# Fitting a helical minibinder to a 2'-5' RNA ligase

A lone tryptophan marks this binding site on the 2'-5' RNA ligase from Reichenbachiella, amid phenylalanines, methionines, histidines and several positive charges. The binder is a three-helix protein of 71 residues.

Target sequence: MAIVPDEPVREQVHEFKLEAAERYGSKAALKSPPHITLHMPFQWRDDREDQLLEVMRSFSFDHYPIELSLDGFDFFPPRVVYVKVDENEALRELQKSLCDHIRRELNVFNATYKDMGFHPHMTIAFRDLKKTLFPQVMEDYSQRNFQTKMTVAGFTLLKNESKQWQEVLYTGYSDR

Starting binder: SDEEEKKEFKKELKELKKKIKKAKKEGDRKALKEAFKEFLSFQTEIELNPDYLPFYDQLYEVYKMLKKAFQ

In silico complex, binder last:
């Protein structure tokens, strides 16, 4: 479950993914839309998808809309390049509330966020970025200016089908 | 290939555990902070690759080692 930004941010971040593929051969991030992960992936039966969707629709959050600031690029060595998401308490509350709801309603634990904390980011390159290129990639992206804001009014269920992340359902404060 | 990438992921995770043990033993706070960024790289890989979900328990063990090392 993730936040997929609205336009123009969606297209802007997608272009960064395309550029990473063109310049550095890192294409893995193109298999998903631009997004901020709120809940780790989990296995769910296809014949019970309606249960998952109903639980997702039953989630409510009192602090929409959330204004996020995106501020340049940062890195998780040896392979991850991402767009920075500035600290935001309401986003942190959204993530916690969503994970608690999913645990209560579906008995699914967000394994990565037990006591590991929430580190919001938008990945533009990862696994298929060669480690030998990473110093050059860091120098390139560290020189770039990308400062913008985005509004969060809901979130999206992403489903992996044939190694592609598909947008299945959006739910939130309003229809958008 | 996907299988080769999984083998490399396992190897790199094992190497990260060794880095944390060494950095803790030597009191090297800089190396521990760098190891935490590497941990976040592995977390990102699992977030984006559902085939990597079986590595969650190993990732959680790395987190516990880091938490203890920063105490």
């Amino acid at each position: 479950m993730a936040i997929v930004p609205d336009e123009p941010v969606r297209e802007q971040v997608h272009e960064f993914k395309l550029e990473a593929a063109e310049r550095y051969g890192s294409k893995a991030a193109l298999k998903s839309p631009p997004h901020i992960t709120l809940h780790m992936p989990f296995q769910w039966r296809d014949d019970r998808e309606d249960q998952l969707l109903e639980v997702m629709r039953s989630f409510s959050f009192d602090h929409y809309p959330i204004e996020l600031s995106l501020d340049g690029f940062d890195f998780f060595p040896p392979r991850v390049v991402y767009v920075k998401v500035d600290e935001n308490e309401a986003l942190r509350e959204l993530q916690k509330s969503l994970c608690d709801h999913i645990r209560r309603e579906l008995n699914v634990f967000n394994a990565t966020y037990k006591d590991m904390g929430f580190h919001p980011h938008m990945t533009i390159a990862f696994r298929d970025l060669k480690k030998t290129l990473f110093p050059q990639v860091m120098e390139d992206y560290s020189q770039r200016n990308f400062q913008t804001k985005m509004t969060v009014a809901g979130f999206t269920l992403l489903k992996n089908e044939s190694k592609q992340w598909q947008e299945v359902l959006y739910t939130g404060y309003s229809d958008r | 290939s996907d299988e080769e990438e999984k083998k490399e992921f396992k190897k790199e995770l094992k190497e990260l555990k060794k880095k944390i043990k060494k950095a803790k033993k030597e009191g090297d706070r800089k190396a521990l902070k760098e190891a935490f960024k590497e941990f976040l790289s592995f977390q990102t890989e699992i977030e984006l690759n559902p085939d990597y979900l079986p590595f969650y328990d190993q990732l959680y063990e790395v987190y516990k080692m880091l938490k203890k090392a920063f105490q």

All structures and outcomes here are predicted by a computer model, and none has been tested experimentally. Each variant is built on the current lead, initially the starting binder, and compared with it. Edited residues always belong to the binder, and the partners they touch belong to the target.

## The rim and the hydrophobic patches

What happens with tryptophan in place of Glu5, aspartate in place of Lys37 and isoleucine in place of Asp51? Glu5 grazes the target's Arg127, Lys37 rests on Pro77, and Asp51 forms a salt bridge with Lys163. Predicted affinity holds about level, so the current lead stays. Trp5 lies against Arg127, while the other two positions lose their steady contacts, which may be dispensable or offset by that gain.

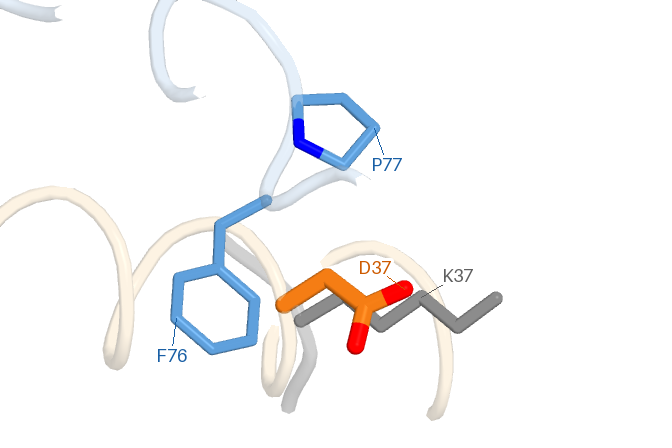
Aspartate (orange) in place of Lys37 (gray), beside the target's Phe76 and Pro77 (blue). Dashes in these pictures mark polar contacts in a single prediction; the text follows the consensus of the predictions, so the two can differ.

How does the binder fare with phenylalanine in place of Leu40, serine in place of Ile46 and glutamine in place of Tyr52? Leu40 sits against the target's Phe76 and His119, Ile46 meets Met40, and Tyr52 brushes Arg127. Predicted affinity falls steeply. No reliable bound arrangement emerges, so crowding at one hydrophobic contact and loss of another are only possible causes.

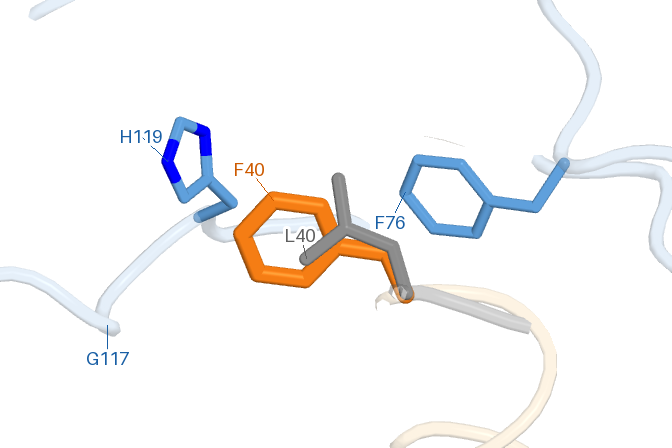
Phenylalanine in place of Leu40, with the target's Phe76, Gly117 and His119.

What about lysine in place of Glu8, isoleucine in place of Leu48 and phenylalanine in place of Tyr56? Glu8 skims the target's Lys131, and Leu48 contacts Thr123, Phe126 and Trp165. Tyr56 touches Ala111 and Thr112, hydrogen-bonding to the Ala111 backbone. These edits are expected to hurt. Ile48 keeps its partners, but Phe56, lacking the hydroxyl, shifts to Met40 and Met116, and Lys8 nears the positive Arg79. The lost bond or charge repulsion could be responsible.

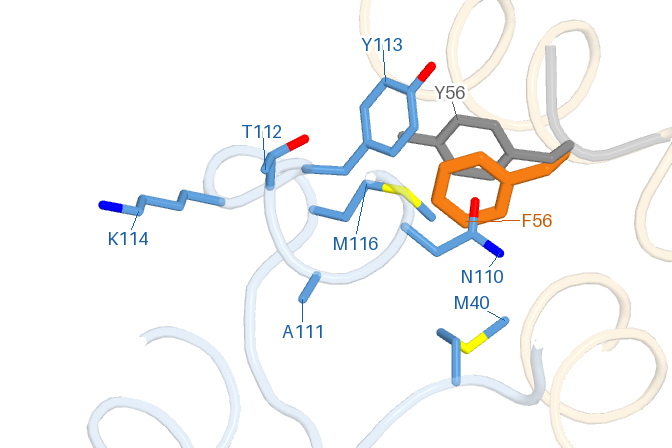
Phenylalanine in place of Tyr56, near the target's Met40, Ala111, Thr112 and Met116.

What comes of isoleucine in place of Phe9, glycine in place of Glu38 and lysine in place of Phe39? Phe9 has no steady partner, Glu38 grazes the target's Pro77, and Phe39 leans on Met116. Predicted affinity hardly moves, and the edits are dropped. Lys39 hydrogen-bonds to the Thr112 backbone, perhaps making up for the lost packing.

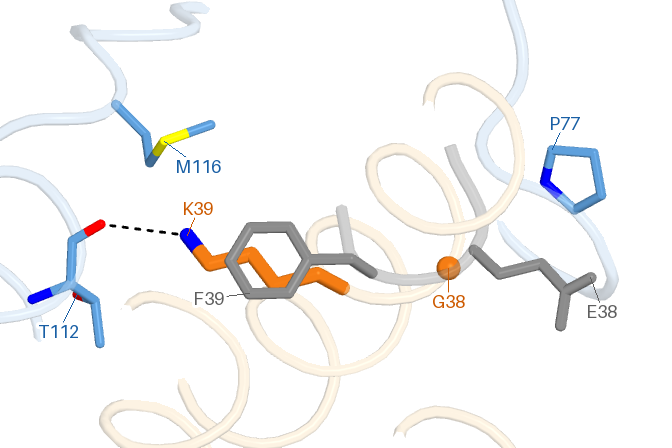
Lysine in place of Phe39 and glycine in place of Glu38, with the target's Pro77, Thr112 and Met116.

And tyrosine in place of Phe9, aspartate in place of Glu47 and phenylalanine in place of Tyr52? Of these, only Glu47 has steady contacts, with the target's Thr37 and Met40. The variant is expected neither to help nor to hurt, and is not kept. Asp47 hydrogen-bonds to Tyr113 while the binder's Ile46 leaves Met40, possibly an even trade.

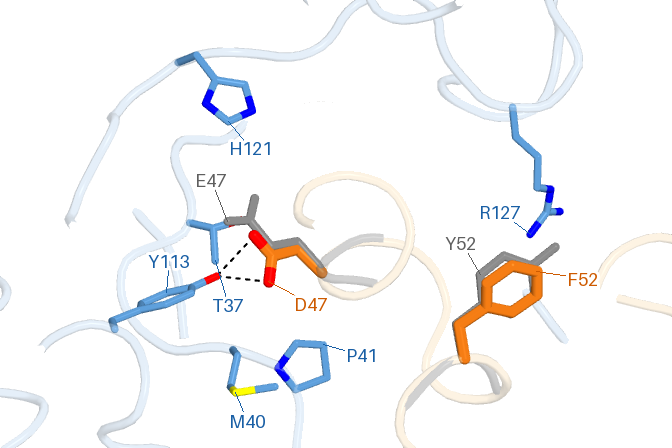
Aspartate in place of Glu47 and phenylalanine in place of Tyr52, with the target's Thr37, Met40, Tyr113 and Arg127.

What follows from leucine in place of Phe9, glutamine in place of Lys37 and arginine in place of Asp51? The contacts involved are Lys37 on the target's Pro77 and Asp51 with Lys163. Predicted affinity falls a long way, and the binder cannot be placed with confidence. Since isoleucine was tolerated at position 51, repulsion from Lys163 seems a likelier cause than the missing salt bridge, though no edit is isolated.

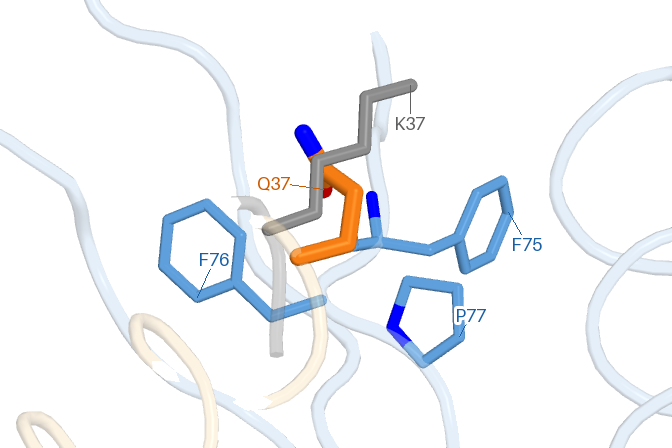
Glutamine in place of Lys37, with the target's Phe75, Phe76 and Pro77.

## The target's Arg127 loop and neighbouring strands

What is the effect of arginine in place of Lys11, aspartate in place of Glu45 and arginine in place of Lys64? Neither lysine has a steady partner, while Glu45 lies against the target's Phe126 and Arg127 and hydrogen-bonds to the latter's backbone. Predicted affinity rises sharply, and this variant becomes the current lead. Asp45 forms a salt bridge with Arg127, and the binder's Tyr52 gains a hydrogen bond to the same residue. The shorter acid may position its charge better, although the new arginines could contribute without steady contacts.

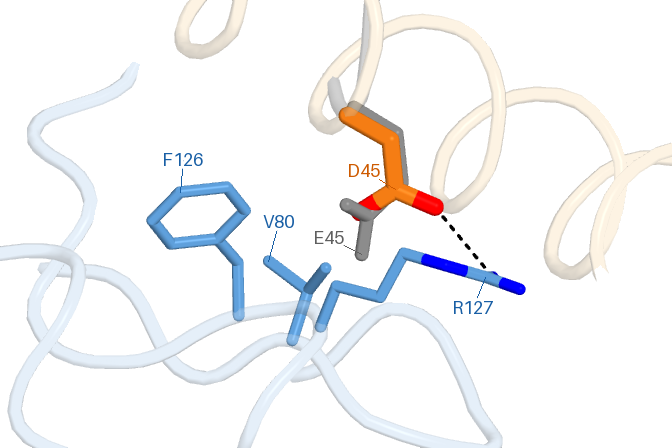
Aspartate in place of Glu45, with the target's Val80, Phe126 and Arg127.

How does this lead respond to arginine in place of Glu47, leucine in place of Tyr56 and methionine in place of Tyr60? Here Glu47 contacts the target's Thr37 and Met40, Tyr56 touches Met40 and Thr112, and Tyr60 hydrogen-bonds to Asp115. Predicted affinity falls. Arg47 bonds to Thr37, His121 and Thr123, while Leu56 and Met60 both move to Ala111. The added hydrogen bonds may not repay the cost of burying a long positive side chain or losing the ring at 56.

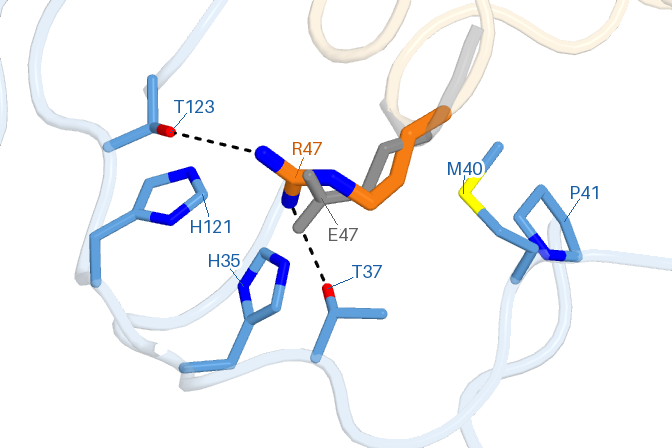
Arginine in place of Glu47, with the target's Thr37, Met40, His121 and Thr123.

What if the binder has leucine in place of Phe9, serine in place of Asp45 and methionine in place of Leu59? Phe9 now rests on the target's Arg127, Asp45 pairs with its charge, and Leu59 has no steady partner. This is expected to hurt badly. Met59 reaches Tyr113, but Arg127 loses its contact with position 9 and its salt bridges from binder positions 45 and 12. Weaker support for that arginine is a plausible cause.

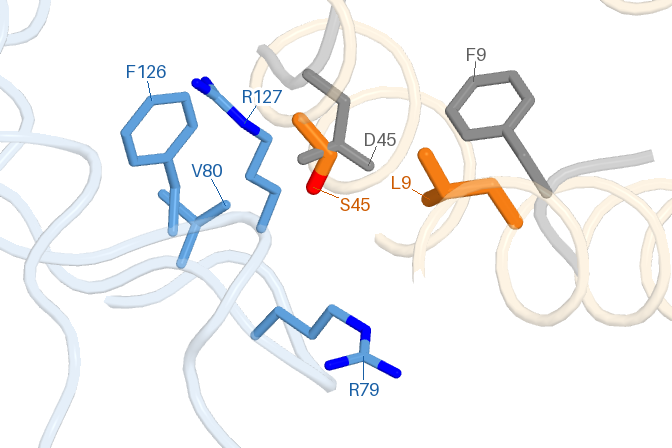
Serine in place of Asp45 and leucine in place of Phe9, with the target's Arg79, Phe126 and Arg127.

## Around the target's Phe76 and Arg79

What results from methionine in place of Lys37, tyrosine in place of Leu40 and phenylalanine in place of Ser41? Lys37 meets the target's Pro77, Leu40 spans Phe76 and His119, and Ser41 touches Phe76. Predicted affinity falls heavily. Tyr40 keeps both partners and Phe41 reaches Pro78, Arg79 and Val80, but the binder's Glu12 loses Arg79 and its Phe36 loses His119. The extra bulk probably displaces useful neighbours.

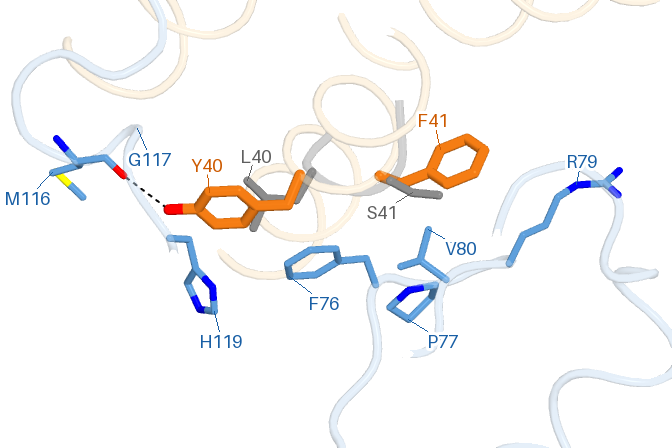
Phenylalanine in place of Ser41 and tyrosine in place of Leu40, with the target's Phe76, Arg79, Val80 and His119.

How about lysine in place of Leu40, phenylalanine in place of Gln43 and isoleucine in place of Tyr56? Leu40 covers the target's Phe76 and His119, Tyr56 covers Met40 and Thr112, and Gln43 only skims Met40, Thr112 and Met116. The combination is expected to hurt. Phe43 settles on Thr112 and Met116, but Ile56 reaches only Ala111, and binder positions 36 and 40 leave His119. Those losses may outweigh the new packing.

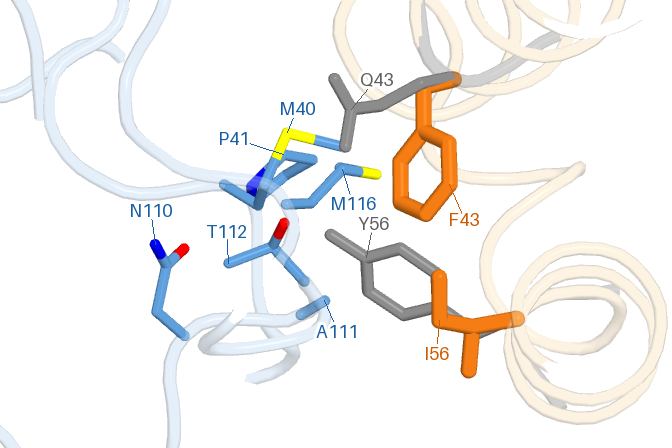
Phenylalanine in place of Gln43 and isoleucine in place of Tyr56, with the target's Met40, Ala111, Thr112 and Met116.

What changes with aspartate in place of Glu12, phenylalanine in place of Tyr52 and glutamine in place of Arg64? Glu12 forms salt bridges with the target's Arg79, Arg127 and Lys131, Tyr52 hydrogen-bonds to Arg127, and Arg64 has no steady partner. Predicted affinity falls. Asp12 reaches only Lys131, though the binder's Glu8 picks up Arg79, and Phe52 touches Arg127 without bonding. Lost reach and the missing hydroxyl may both matter, since phenylalanine was tolerated at 52 before that bond existed.

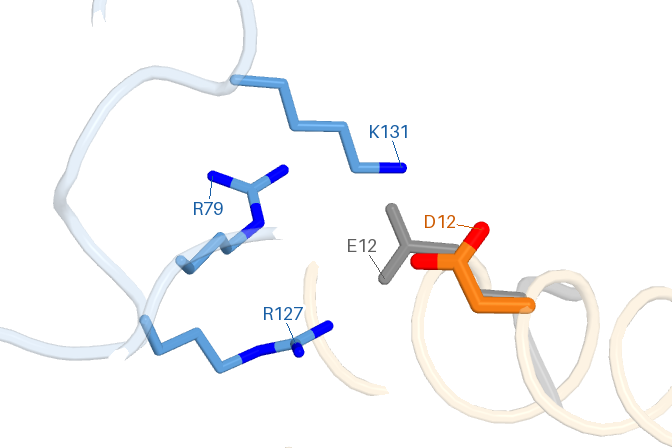
Aspartate in place of Glu12, with the target's Arg79, Arg127 and Lys131.

Where do proline in place of Glu38, lysine in place of Leu40 and valine in place of Tyr60 take the design? Glu38 brushes the target's Pro77 and Pro78, Leu40 sits on Phe76 and His119, and Tyr60 bonds to Asp115. Together the edits are expected to hurt. Lys40 adds hydrogen bonds around His119, yet the binder's Phe36 and Lys37 lose their packing and its Tyr52 loses the bond to Arg127. Proline, which cannot donate a backbone hydrogen bond, may distort the second helix.

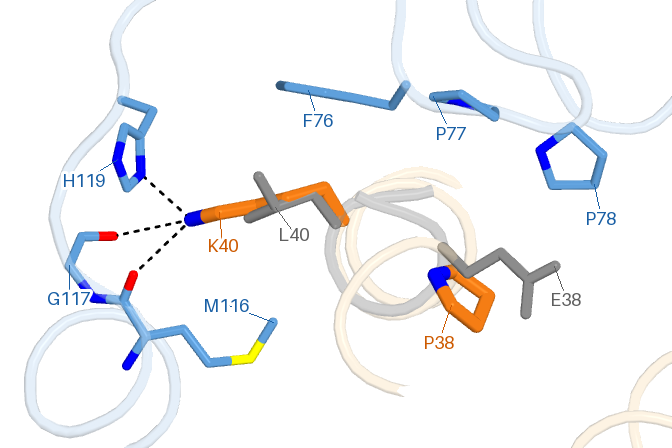
Lysine in place of Leu40 and proline in place of Glu38, with the target's Phe76, Pro77 and His119.

What happens with isoleucine in place of Leu40, asparagine in place of Phe42 and proline in place of Leu53? Besides Leu40 on the target's Phe76 and His119, the binder's Phe42 grazes Arg127 and Leu53 rests on Pro41. Predicted affinity falls drastically. There is no dependable complex to inspect, but all three replacements suit helices less well and might unsettle the fold.

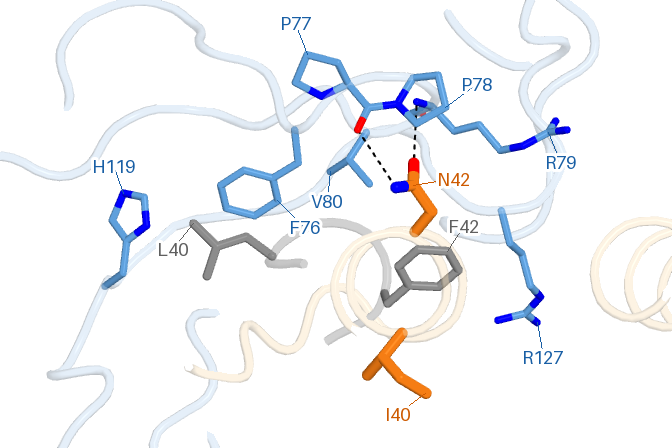
Asparagine in place of Phe42 and isoleucine in place of Leu40, with the target's Phe76, His119 and Arg127.

And with methionine in place of Lys37, valine in place of Gln43 and asparagine in place of Tyr52? Lys37 touches the target's Pro77, Gln43 skims Met40, Thr112 and Met116, and Tyr52 holds Arg127. This variant is expected to hurt greatly. Met37 keeps Pro77 and Val43 finds Tyr113, but Asn52 has no steady partner, and packing on His119 and Met40 thins. Asparagine is probably too short to replace the tyrosine, though the other edits may share the blame.

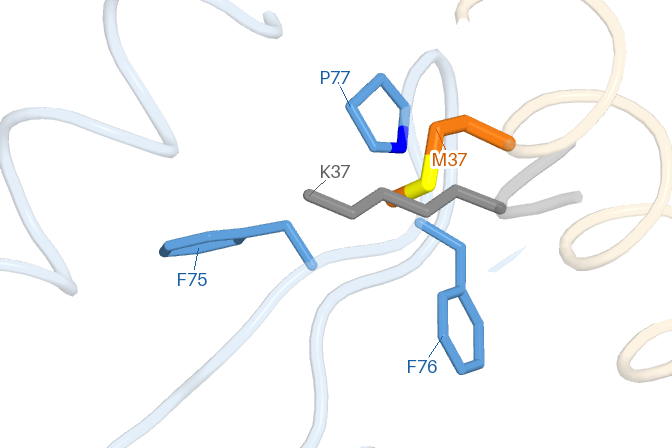
Methionine in place of Lys37, with the target's Phe75, Phe76 and Pro77.

## The target's Met40 and the helix at Thr112

What comes of lysine in place of Phe36, glutamate in place of Asp45 and lysine in place of Tyr56? Phe36 lies on the target's His119, Asp45 pairs with Arg127, and Tyr56 meets Met40 and Thr112. Predicted affinity falls. Lys36 moves to Met116, and Lys56 keeps Met40 while bonding to the Pro41 backbone. Glu45 retains the salt bridge, but the binder's Phe9 and Glu12 lose Arg127. The arrangement around that arginine may matter beyond charge alone, as may the missing rings.

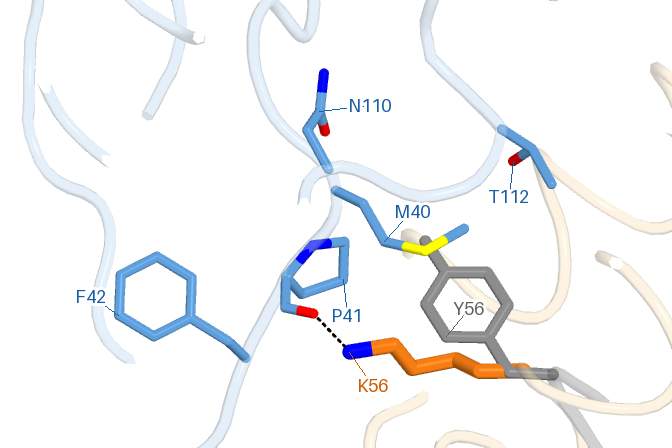
Lysine in place of Tyr56, with the target's Met40, Pro41 and Thr112.

What does alanine in place of each of Glu4, Tyr60 and Tyr63 do? Glu4 has no steady partner, both tyrosines touch and hydrogen-bond to the target's Asp115, and Tyr63 also meets Met116. Predicted affinity rises, making this the current lead. Ala63 and the binder's Phe39 now rest on Thr112, its Gln43 hydrogen-bonds to that threonine, and its Glu47 bonds to His35. Smaller side chains may let the helices settle closer, though no single edit can be credited.

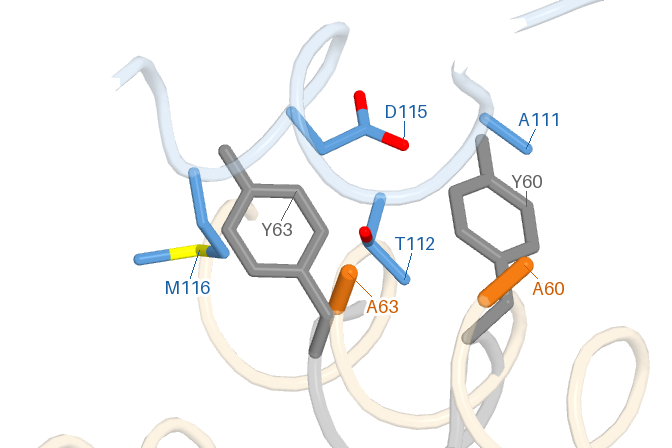
Alanine in place of Tyr60 and Tyr63, with the target's Ala111, Thr112, Asp115 and Met116.

## The whole interface

That last variant is the best overall, with predicted affinity far above the start. It carries forward Ala4, Arg11, Asp45, Ala60, Ala63 and Arg64.

Final binder: SDEAEKKEFKRELKELKKKIKKAKKEGDRKALKEAFKEFLSFQTDIELNPDYLPFYDQLAEVARMLKKAFQ

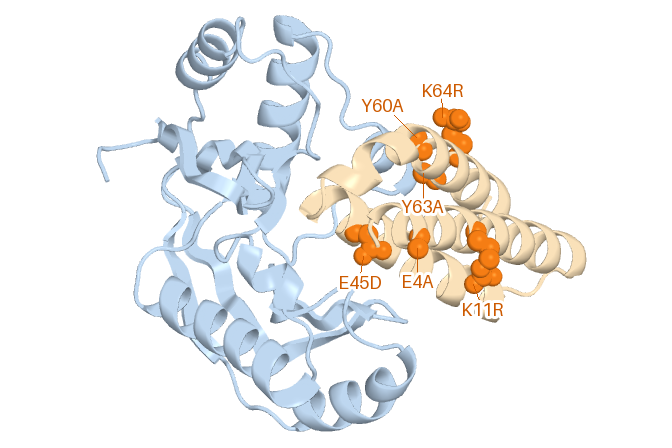
The final complex, with the target pale blue, the binder pale orange and side chains that differ from the start as orange spheres.

Because the edits came in groups, preferences at single positions are inferences. The predictions favor a binder that surrounds the target's Arg127, with a short acid at 45, tyrosine at 52, and a glutamate at 12 long enough to reach Arg79 and Lys131 as well.

They also favor hydrophobic cover from the binder's Phe36 and Leu40 on the target's Phe76 and His119 patch, and from its Tyr56 on Met40 and Thr112. The binder's Thr44, Leu48 and Pro50 line the target's strands, though their preferences are little explored. Small side chains appear to suit binder positions 41, 60 and 63.

The predictions argue against extra bulk or charge at binder position 40, a positive charge at 51 near the target's Lys163, and new prolines within the helices. They also warn against gaining contacts at the expense of those around the target's Arg127 and His119.